# Nanobody design against a TACK-group shikimate kinase

This site on shikimate kinase from the TACK group of archaea poses a mixed chemical problem: nonpolar helix side chains lie beside acidic residues and a strand with exposed backbone. A binder has to cover the nonpolar surface while giving nearby polar groups suitable partners.

Target sequence: MRKNVVFIGFMAVGKTSVAKVVARRLGKEYVSTDELIVSKVNKSVSRIFEDEGEAFFRQLEREVVKETSQMRNVVIDCGGGVILCEENVKALKSNGIIFFLYATPETIFERGLNELGARPLLGNTFTIEDVKRLLARRMPLYLDAADYIVDTTECSVEVVADKIVNVLKGDGIL

Starting nanobody: DVQLQASGGGSVQAGGSLRLSCVASQNIALFMYMGWYRQVPGSQRERVALIFKWLINYAGSVEGRFTISRDNAKNSIYLQMNNLKPEDSAVYYCRAHRLRSYWGQGTQVTVSS

Structure prediction before any mutation:
């Protein structure tokens, strides 16, 4: 019986908002892997990349995913690159049901521009073609990891959350 | 509930061709994702090719030799496999995804030297 509800997906797809609503509706604790990484080293994600590099961030991410995947009755909101390491996916699958939240490259790009203040390096150099390229590169990994795929492009957070809760109930997973 | 039926496997000499078919019990235009996977005994299934919305992707080992396609009128997806090699021998599975994932029964492909 799988107990955790896990969210994966590219940045700016509405994953965090959906995960928090789903956690509230299911009476589960919300856990963010990126927030736990930030807490471990007392630095923002962008500062970690700048000071220590991606390899170090991925090491922290592996540690946090190992810890969170062993929790019970939680909603795990994962970083956009969590699927780059097979160990993370294996751990998350062992005790959880994985939802891949998708949005079109256009929607991701538009939402990313709106988040410039929160992600300045990304917004300054990030084009729609960069989104398409990065998403296309990661898409096979998201699709391989996912138990469920939900398109969020033209849906409110509430509609997406309803779909997720309904499928969990309908498939007898809760 | 979706049923997928894969067919078209068989035995062929290296350098030969085969065409796999996968027929769905529902309108395939409704699926976000369709793909082909293969498995050698003792190994995990590996992705061979996929179609997801605007994206078509191939495993590096088959790129340029294999072509995935779909025919909405026949409710089918296909895998055209050209210039087959012994290492392409495996059981091939089709997969389709609406909200959840569905798998077809495998079809054996055997490529001899």
């Amino acid at each position: 019986m799988r107990k955790n509800v896990v969210f994966i997906g590219f940045m700016a797809v509405g994953k965090t908002s959906v995960a928090k609503v789903v956690a509230r509706r299911l009476g589960k604790e919300y856990v963010s892997t990126d927030e736990l990484i930030v807490s471990k080293v007392n630095k923002s994600v962008s500062r970690i990349f700048e000071d220590e590099g991606e390899a170090f961030f991925r090491q922290l991410e592996r540690e946090v995913v190992k810890e969170t995947s062993q929790m019970r009755n939680v909603v795990i909101d994962c970083g956009g690159g969590v699927i780059l390491c097979e160990e993370n996916v294996k751990a998350l699958k062992s005790n959880g049901i994985i939802f891949f939240l998708y949005a079109t490259p256009e929607t991701i790009f538009e939402r990313g521009l709106n988040e410039l203040g929160a992600r300045p390096l990304l917004g300054n150099t990030f084009t729609i073609e960069d989104v398409k390229r990065l998403l296309a590169r990661r898409m096979p990994l998201y699709l391989d990891a996912a138990d469920y795929i939900v398109d969020t492009t033209e849906c409110s957070v509430e509609v997406v959350a309803d779909k997720i809760v309904n499928v969990l109930k309908g498939d007898g997973i809760l | 509930d979706v049923q997928l039926q894969a067919s078209g496997g068989g035995s062929v000499q290296a350098g030969g061709s085969l065409r796999l078919s996968c027929v769905a019990s529902q309108n395939i235009a409704l699926f976000m994702y369709m793909g082909w996977y293969r498995q050698v005994p003792g190994s995990q299934r590996e992705r061979v090719a996929l179609i997801f919305k605007w994206l078509i992707n191939y495993a590096g080992s088959v790129e340029g030799r294999f072509t995935i396609s779909r025919d909405n009128a026949k409710n089918s997806i296909y895998l055209q496999m050209n210039n087959l090699k012994p290492e392409d021998s495996a059981v091939y599975y089709c997969r389709a995804h609406r909200l959840r994932s569905y798998w077809g029964q495998g079809t054996q492909v055997t490529v001899s030297s």

All structures and binding effects here are computed, not measured. Numbering is sequential along each chain, not by an antibody scheme. Edited residues belong to the binder, and each variant is compared with the reference, the best design so far.

At the start, the binder's CDR2 covers target M139, P140 and L143, its framework meets target D144, and its CDR3 follows the strand at target Y148 and I149.

## 1. S101K

The predicted effect of S101K on binding is favorable. In CDR3, serine only grazes target D147, and lysine grazes A146 too. A positive charge may suit this acidic loop, and binder L99 and R100 gain packing on target Y148 and V167, respectively. This variant becomes the reference.

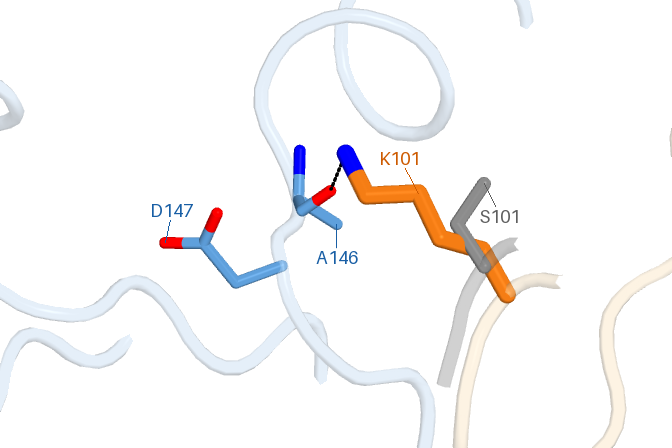
S101K beside target A146 and D147, with the old side chain gray, the new one orange and target residues blue. Here and below, any dashes link polar atoms that lie close in one sampled model; the text counts only contacts that most of the models share.

## 2. R98L/R100K

Applied to the reference, R98L/R100K disfavors binding in the model. Either residue at CDR3 position 98 only brushes target I149. K100 keeps the salt bridge to target D171 but loses arginine's packing on V167 and D171, a possible cause. The reference stays.

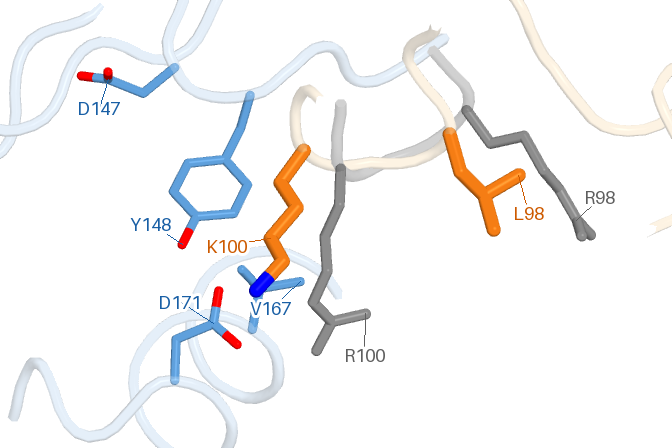
R98L/R100K near target D147, Y148, V167 and D171.

## 3. N57M/K101H

Under N57M/K101H, the interface is predicted to become much weaker. In CDR2, methionine rests on target P140 as asparagine did. H101 hydrogen-bonds to the target's D147 backbone but is mostly uncharged, and the packing gained with S101K disappears. Neither edit is isolated, and both are dropped.

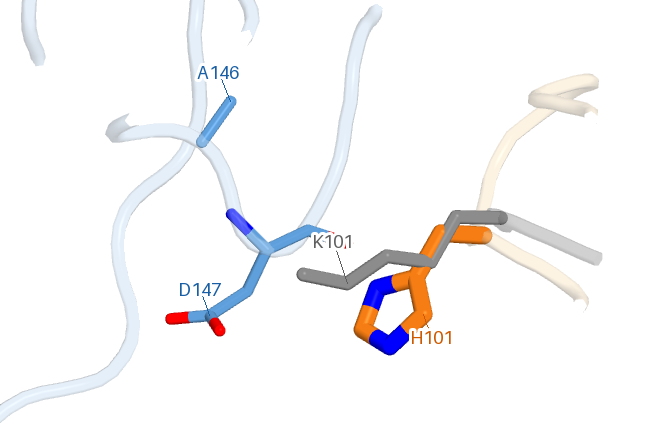
K101H beside target A146 and D147.

## 4. L99G

The computed effect of L99G is detrimental. This CDR3 leucine packs against target Y148 and V167 and forms a backbone hydrogen bond with I149. Glycine keeps only glancing contact, suggesting that the loop loses its hold on the strand here. The reference keeps L99.

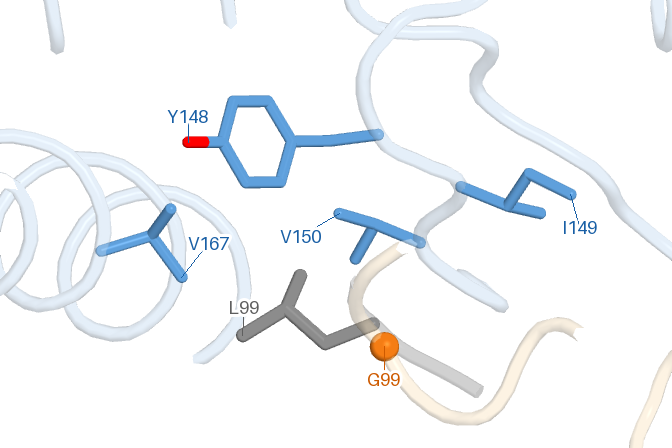
L99G near target Y148, I149, V150 and V167.

## 5. Y33S/H97F

Y33S/H97F is predicted to favor binding. In CDR1, the smaller serine still touches target L143. In CDR3, histidine contacts target I149, whereas phenylalanine spreads across L143 and A146 through I149. Binder K101 also gains a backbone hydrogen bond with target D147. Serine may make room for the nonpolar ring, though the edits are not separated. Both enter the reference.

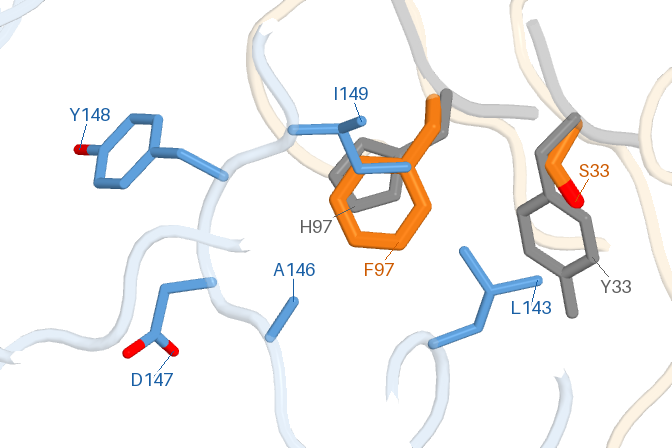
Y33S/H97F against target L143 and A146 through I149.

## 6. L55D/F97L

Under L55D/F97L, the modelled interface becomes weaker. In CDR2, leucine covers target A136 and M139, while aspartate, an unlikely partner for nonpolar surface, makes no lasting contact. L97 reaches only target L143, and binder K101 loses its backbone bond to D147. The reference is unchanged.

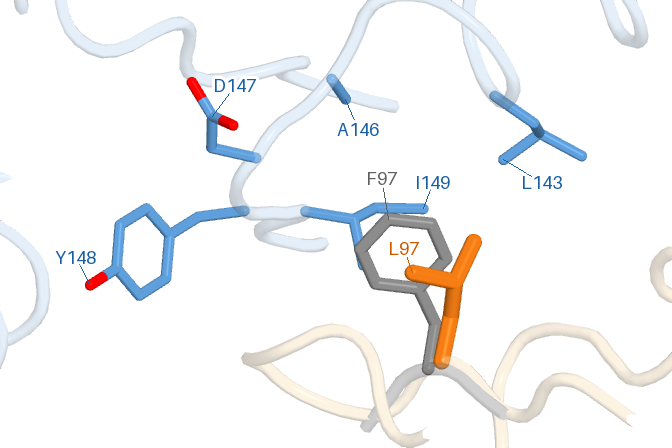
F97L against target L143 and A146 through I149.

## 7. W54Y

W54Y has a neutral predicted effect. The CDR2 tryptophan lies on target P105, while tyrosine only skims P105 and K132, so this packing appears to add little. W54 stays.

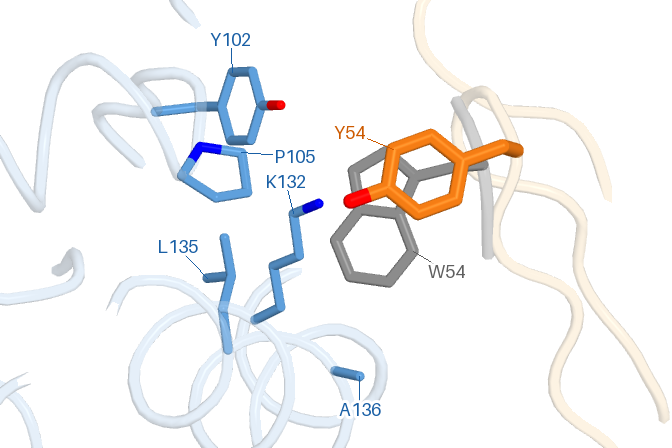
W54Y near target Y102, P105, K132, L135 and A136.

## 8. N57F/R100W

Applied to the reference, N57F/R100W disfavors binding in the prediction. F57 keeps asparagine's contact with target P140. W100 still lies against target Y148 but cannot form a salt bridge with D171, and binder K101 loses its backbone bond to D147. These polar losses may explain the result. Neither edit is kept.

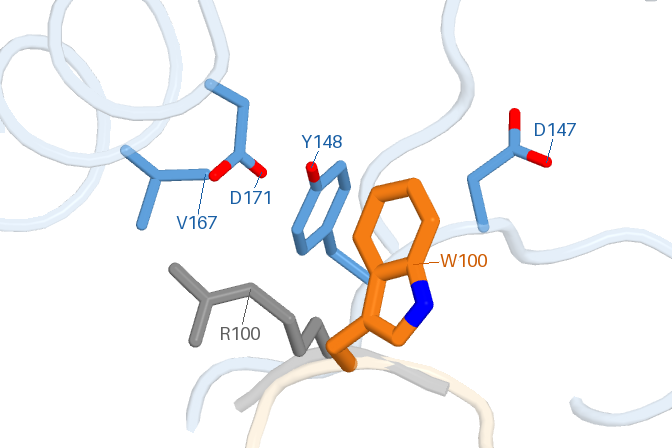
R100W near target D147, Y148, V167 and D171.

## 9. R95Y/F97Q

Under R95Y/F97Q, the interface is expected to weaken. In CDR3, R95 grazes target L143, and tyrosine finds no stable partner. Polar Q97 retains only I149 from the ring's broad footprint, and the backbone bond to target D147 is lost again. Either edit could be responsible, and the reference stands.

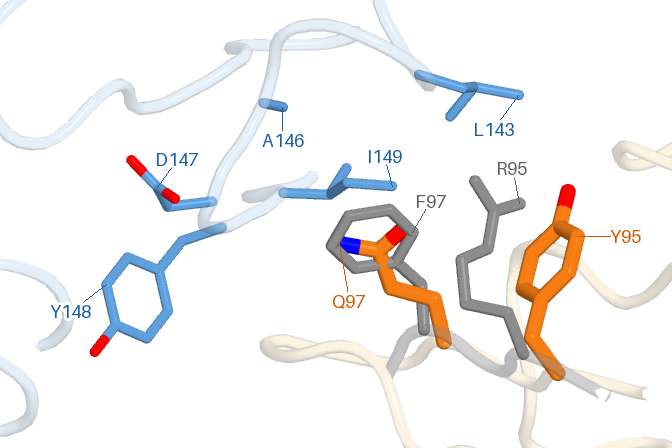
R95Y/F97Q near target L143 and A146 through I149.

## 10. F52W/R100L

The predicted effect of F52W/R100L is strongly detrimental. In CDR2, tryptophan keeps phenylalanine's contacts with target Y102, M139 and L143 but loses I149, and binder W54 leaves target P105. L100 gives up the D171 salt bridge. A poorer ring fit and the missing charge may both contribute. Both edits are discarded.

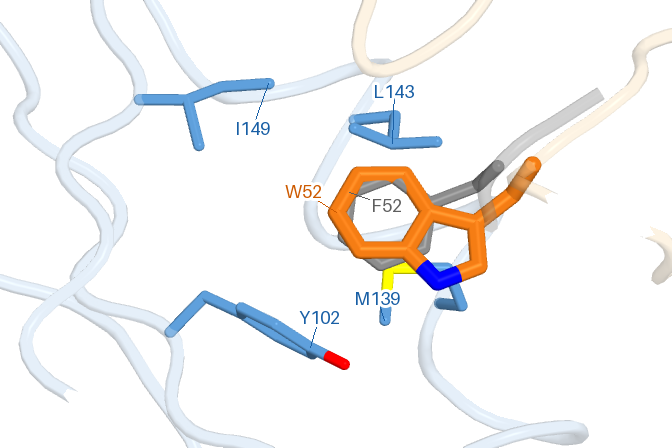
F52W among target Y102, M139, L143 and I149.

## 11. F97A/L99V

F97A/L99V is binding-neutral in the model. Alanine gives up nearly all the ring's packing, while valine keeps the backbone bond to target I149 but loses V167. The contacts do not explain why so much loss is tolerated, and the result cautions against calling F97 essential. The reference stays.

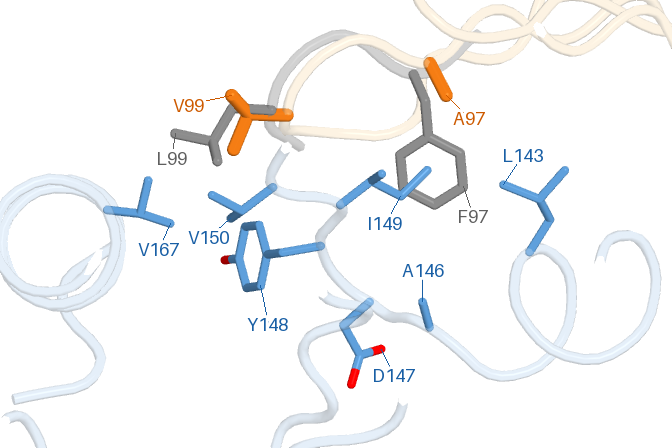
F97A/L99V near target L143, A146 through V150, and V167.

## 12. L55F/L99Y

Under L55F/L99Y, the predicted interface becomes neither stronger nor weaker. F55 adds target P140 to leucine's contacts, and Y99 adds Y148 while keeping the I149 backbone bond. The larger rings fit, but the lost backbone bond to target D147 may offset their packing. Neither is adopted.

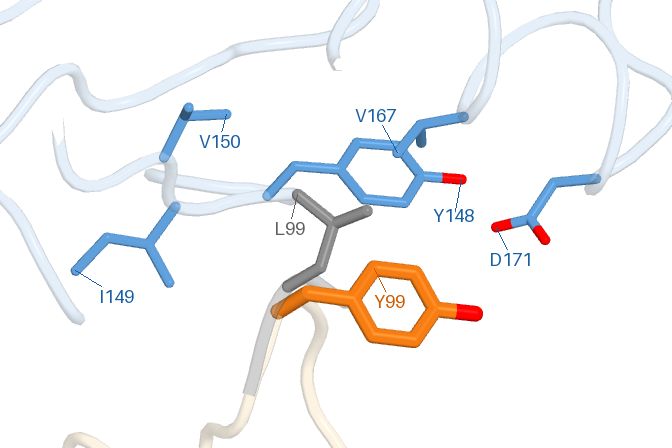
L99Y near target Y148, I149, V150, V167 and D171.

## 13. S33K

The computed effect of S33K is strongly detrimental. Serine sits against target L143, and with lysine the model finds no reliable bound arrangement. Since tyrosine also fits here in the starting design, burying a charge is a likelier problem than size alone. S33 stays.

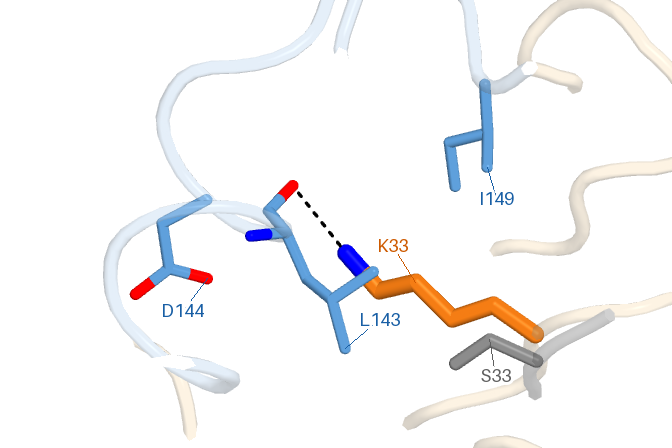
S33K near target L143, D144 and I149.

## 14. M32Q/W54D

Applied to the reference, M32Q/W54D is predicted to be binding-neutral. In CDR1, methionine touches target Y102, I149 and D151. Glutamine keeps only I149 but hydrogen-bonds to its backbone, perhaps an even trade. D54 loses contact altogether, again suggesting a minor role for tryptophan. The reference is retained.

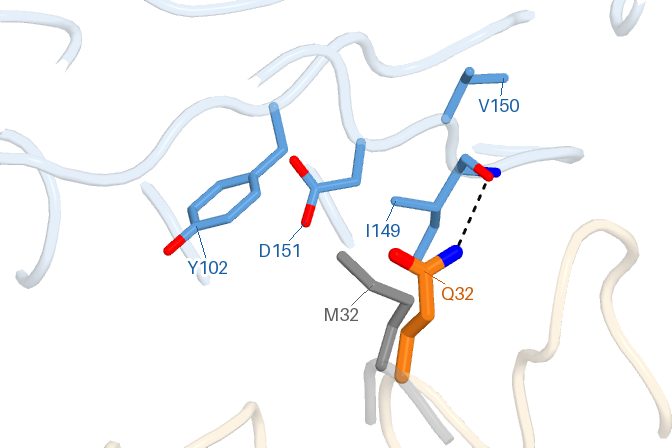
M32Q near target Y102, I149, V150 and D151.

## 15. L99G/K101R

Under L99G/K101R, the interface is predicted to become stronger. Glycine loses target V167 but, unlike in variant 4, keeps the I149 backbone bond. Arginine preserves lysine's bonds to the target's A146 and D147 backbone and adds packing and a salt bridge with D147, despite remaining near the like-charged K93. Arginine plausibly drives the gain, but the background has changed since L99G was tried alone. The pair enters the reference.

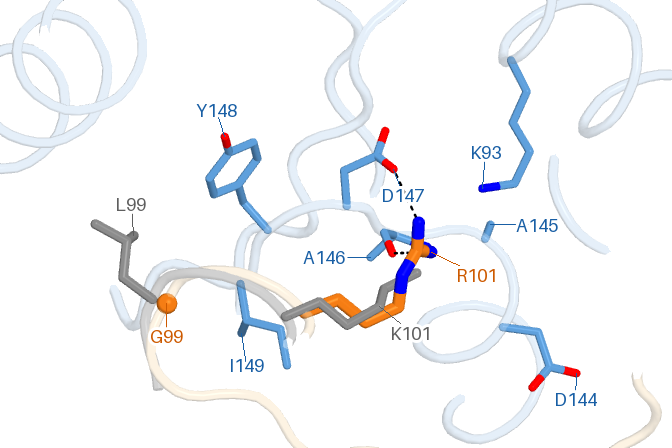
L99G/K101R near target K93 and D144 through I149.

## 16. L50V/F97Y

The modelled effect of L50V/F97Y is neutral. In CDR2, the shorter valine keeps target L143 but loses P140. Y97 gains hydrogen bonds to the target's L143 and A146 backbone and loses packing on Y148. Gains and losses may cancel, and the reference stays.

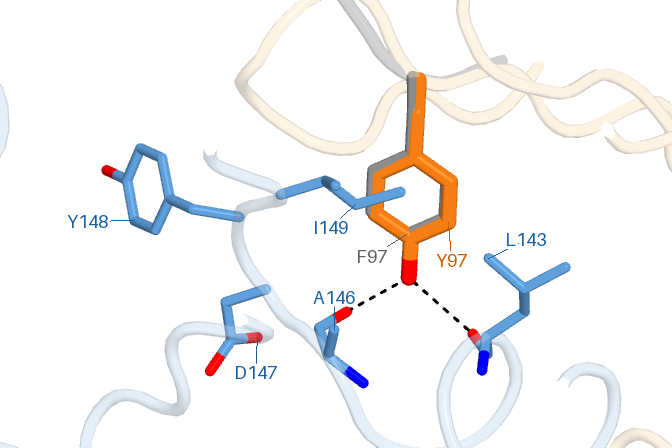
F97Y against target L143 and A146 through I149.

## 17. K53F

K53F is predicted to be binding-neutral. Both side chains at this CDR2 position lie against target Y102, so the charge seems dispensable. K53 is retained.

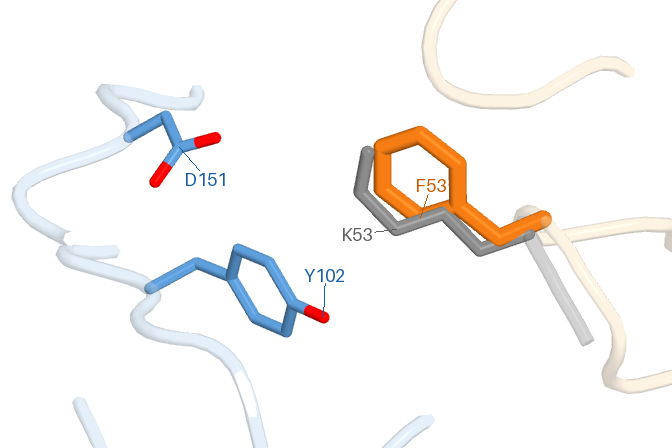
K53F near target Y102 and D151.

## The resulting design

The best design overall is variant 15, carrying Y33S/H97F/L99G/S101R relative to the start. Its predicted binding is far better, and its interface is modelled with confidence.

Final nanobody: DVQLQASGGGSVQAGGSLRLSCVASQNIALFMSMGWYRQVPGSQRERVALIFKWLINYAGSVEGRFTISRDNAKNSIYLQMNNLKPEDSAVYYCRAFRGRRYWGQGTQVTVSS

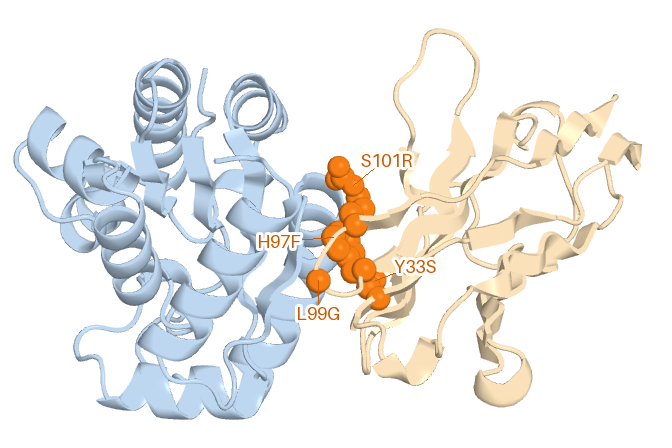
The final complex, with the target pale blue, the binder pale orange and side chains that differ from the start as orange spheres.

## What this target wants

The predictions favor a nonpolar center flanked by polar anchors. Binder L50, F52 and L55 cover the target helix from A136 to L143, while framework Y37 and R47 engage D144. Position 33 does best uncharged, with serine accompanying an aromatic ring at 97 that spans target L143 and A146 through I149, although alanine at 97 is tolerated alongside V99.

In CDR3, the predictions favor backbone pairing with target I149 at position 99, where side chains from glycine to tyrosine can serve, depending on context. They also favor arginines at 100 and 101, facing target D171 and D147. Positions 53 and 54 are permissive.

The clearest thing to avoid is lysine at 33. Replacing R100, large nonpolar residues at 57, tryptophan at 52, aspartate at 55, leucine or glutamine at 97 and histidine at 101 all accompany weaker predicted binding, but only in paired edits, so their individual costs remain uncertain.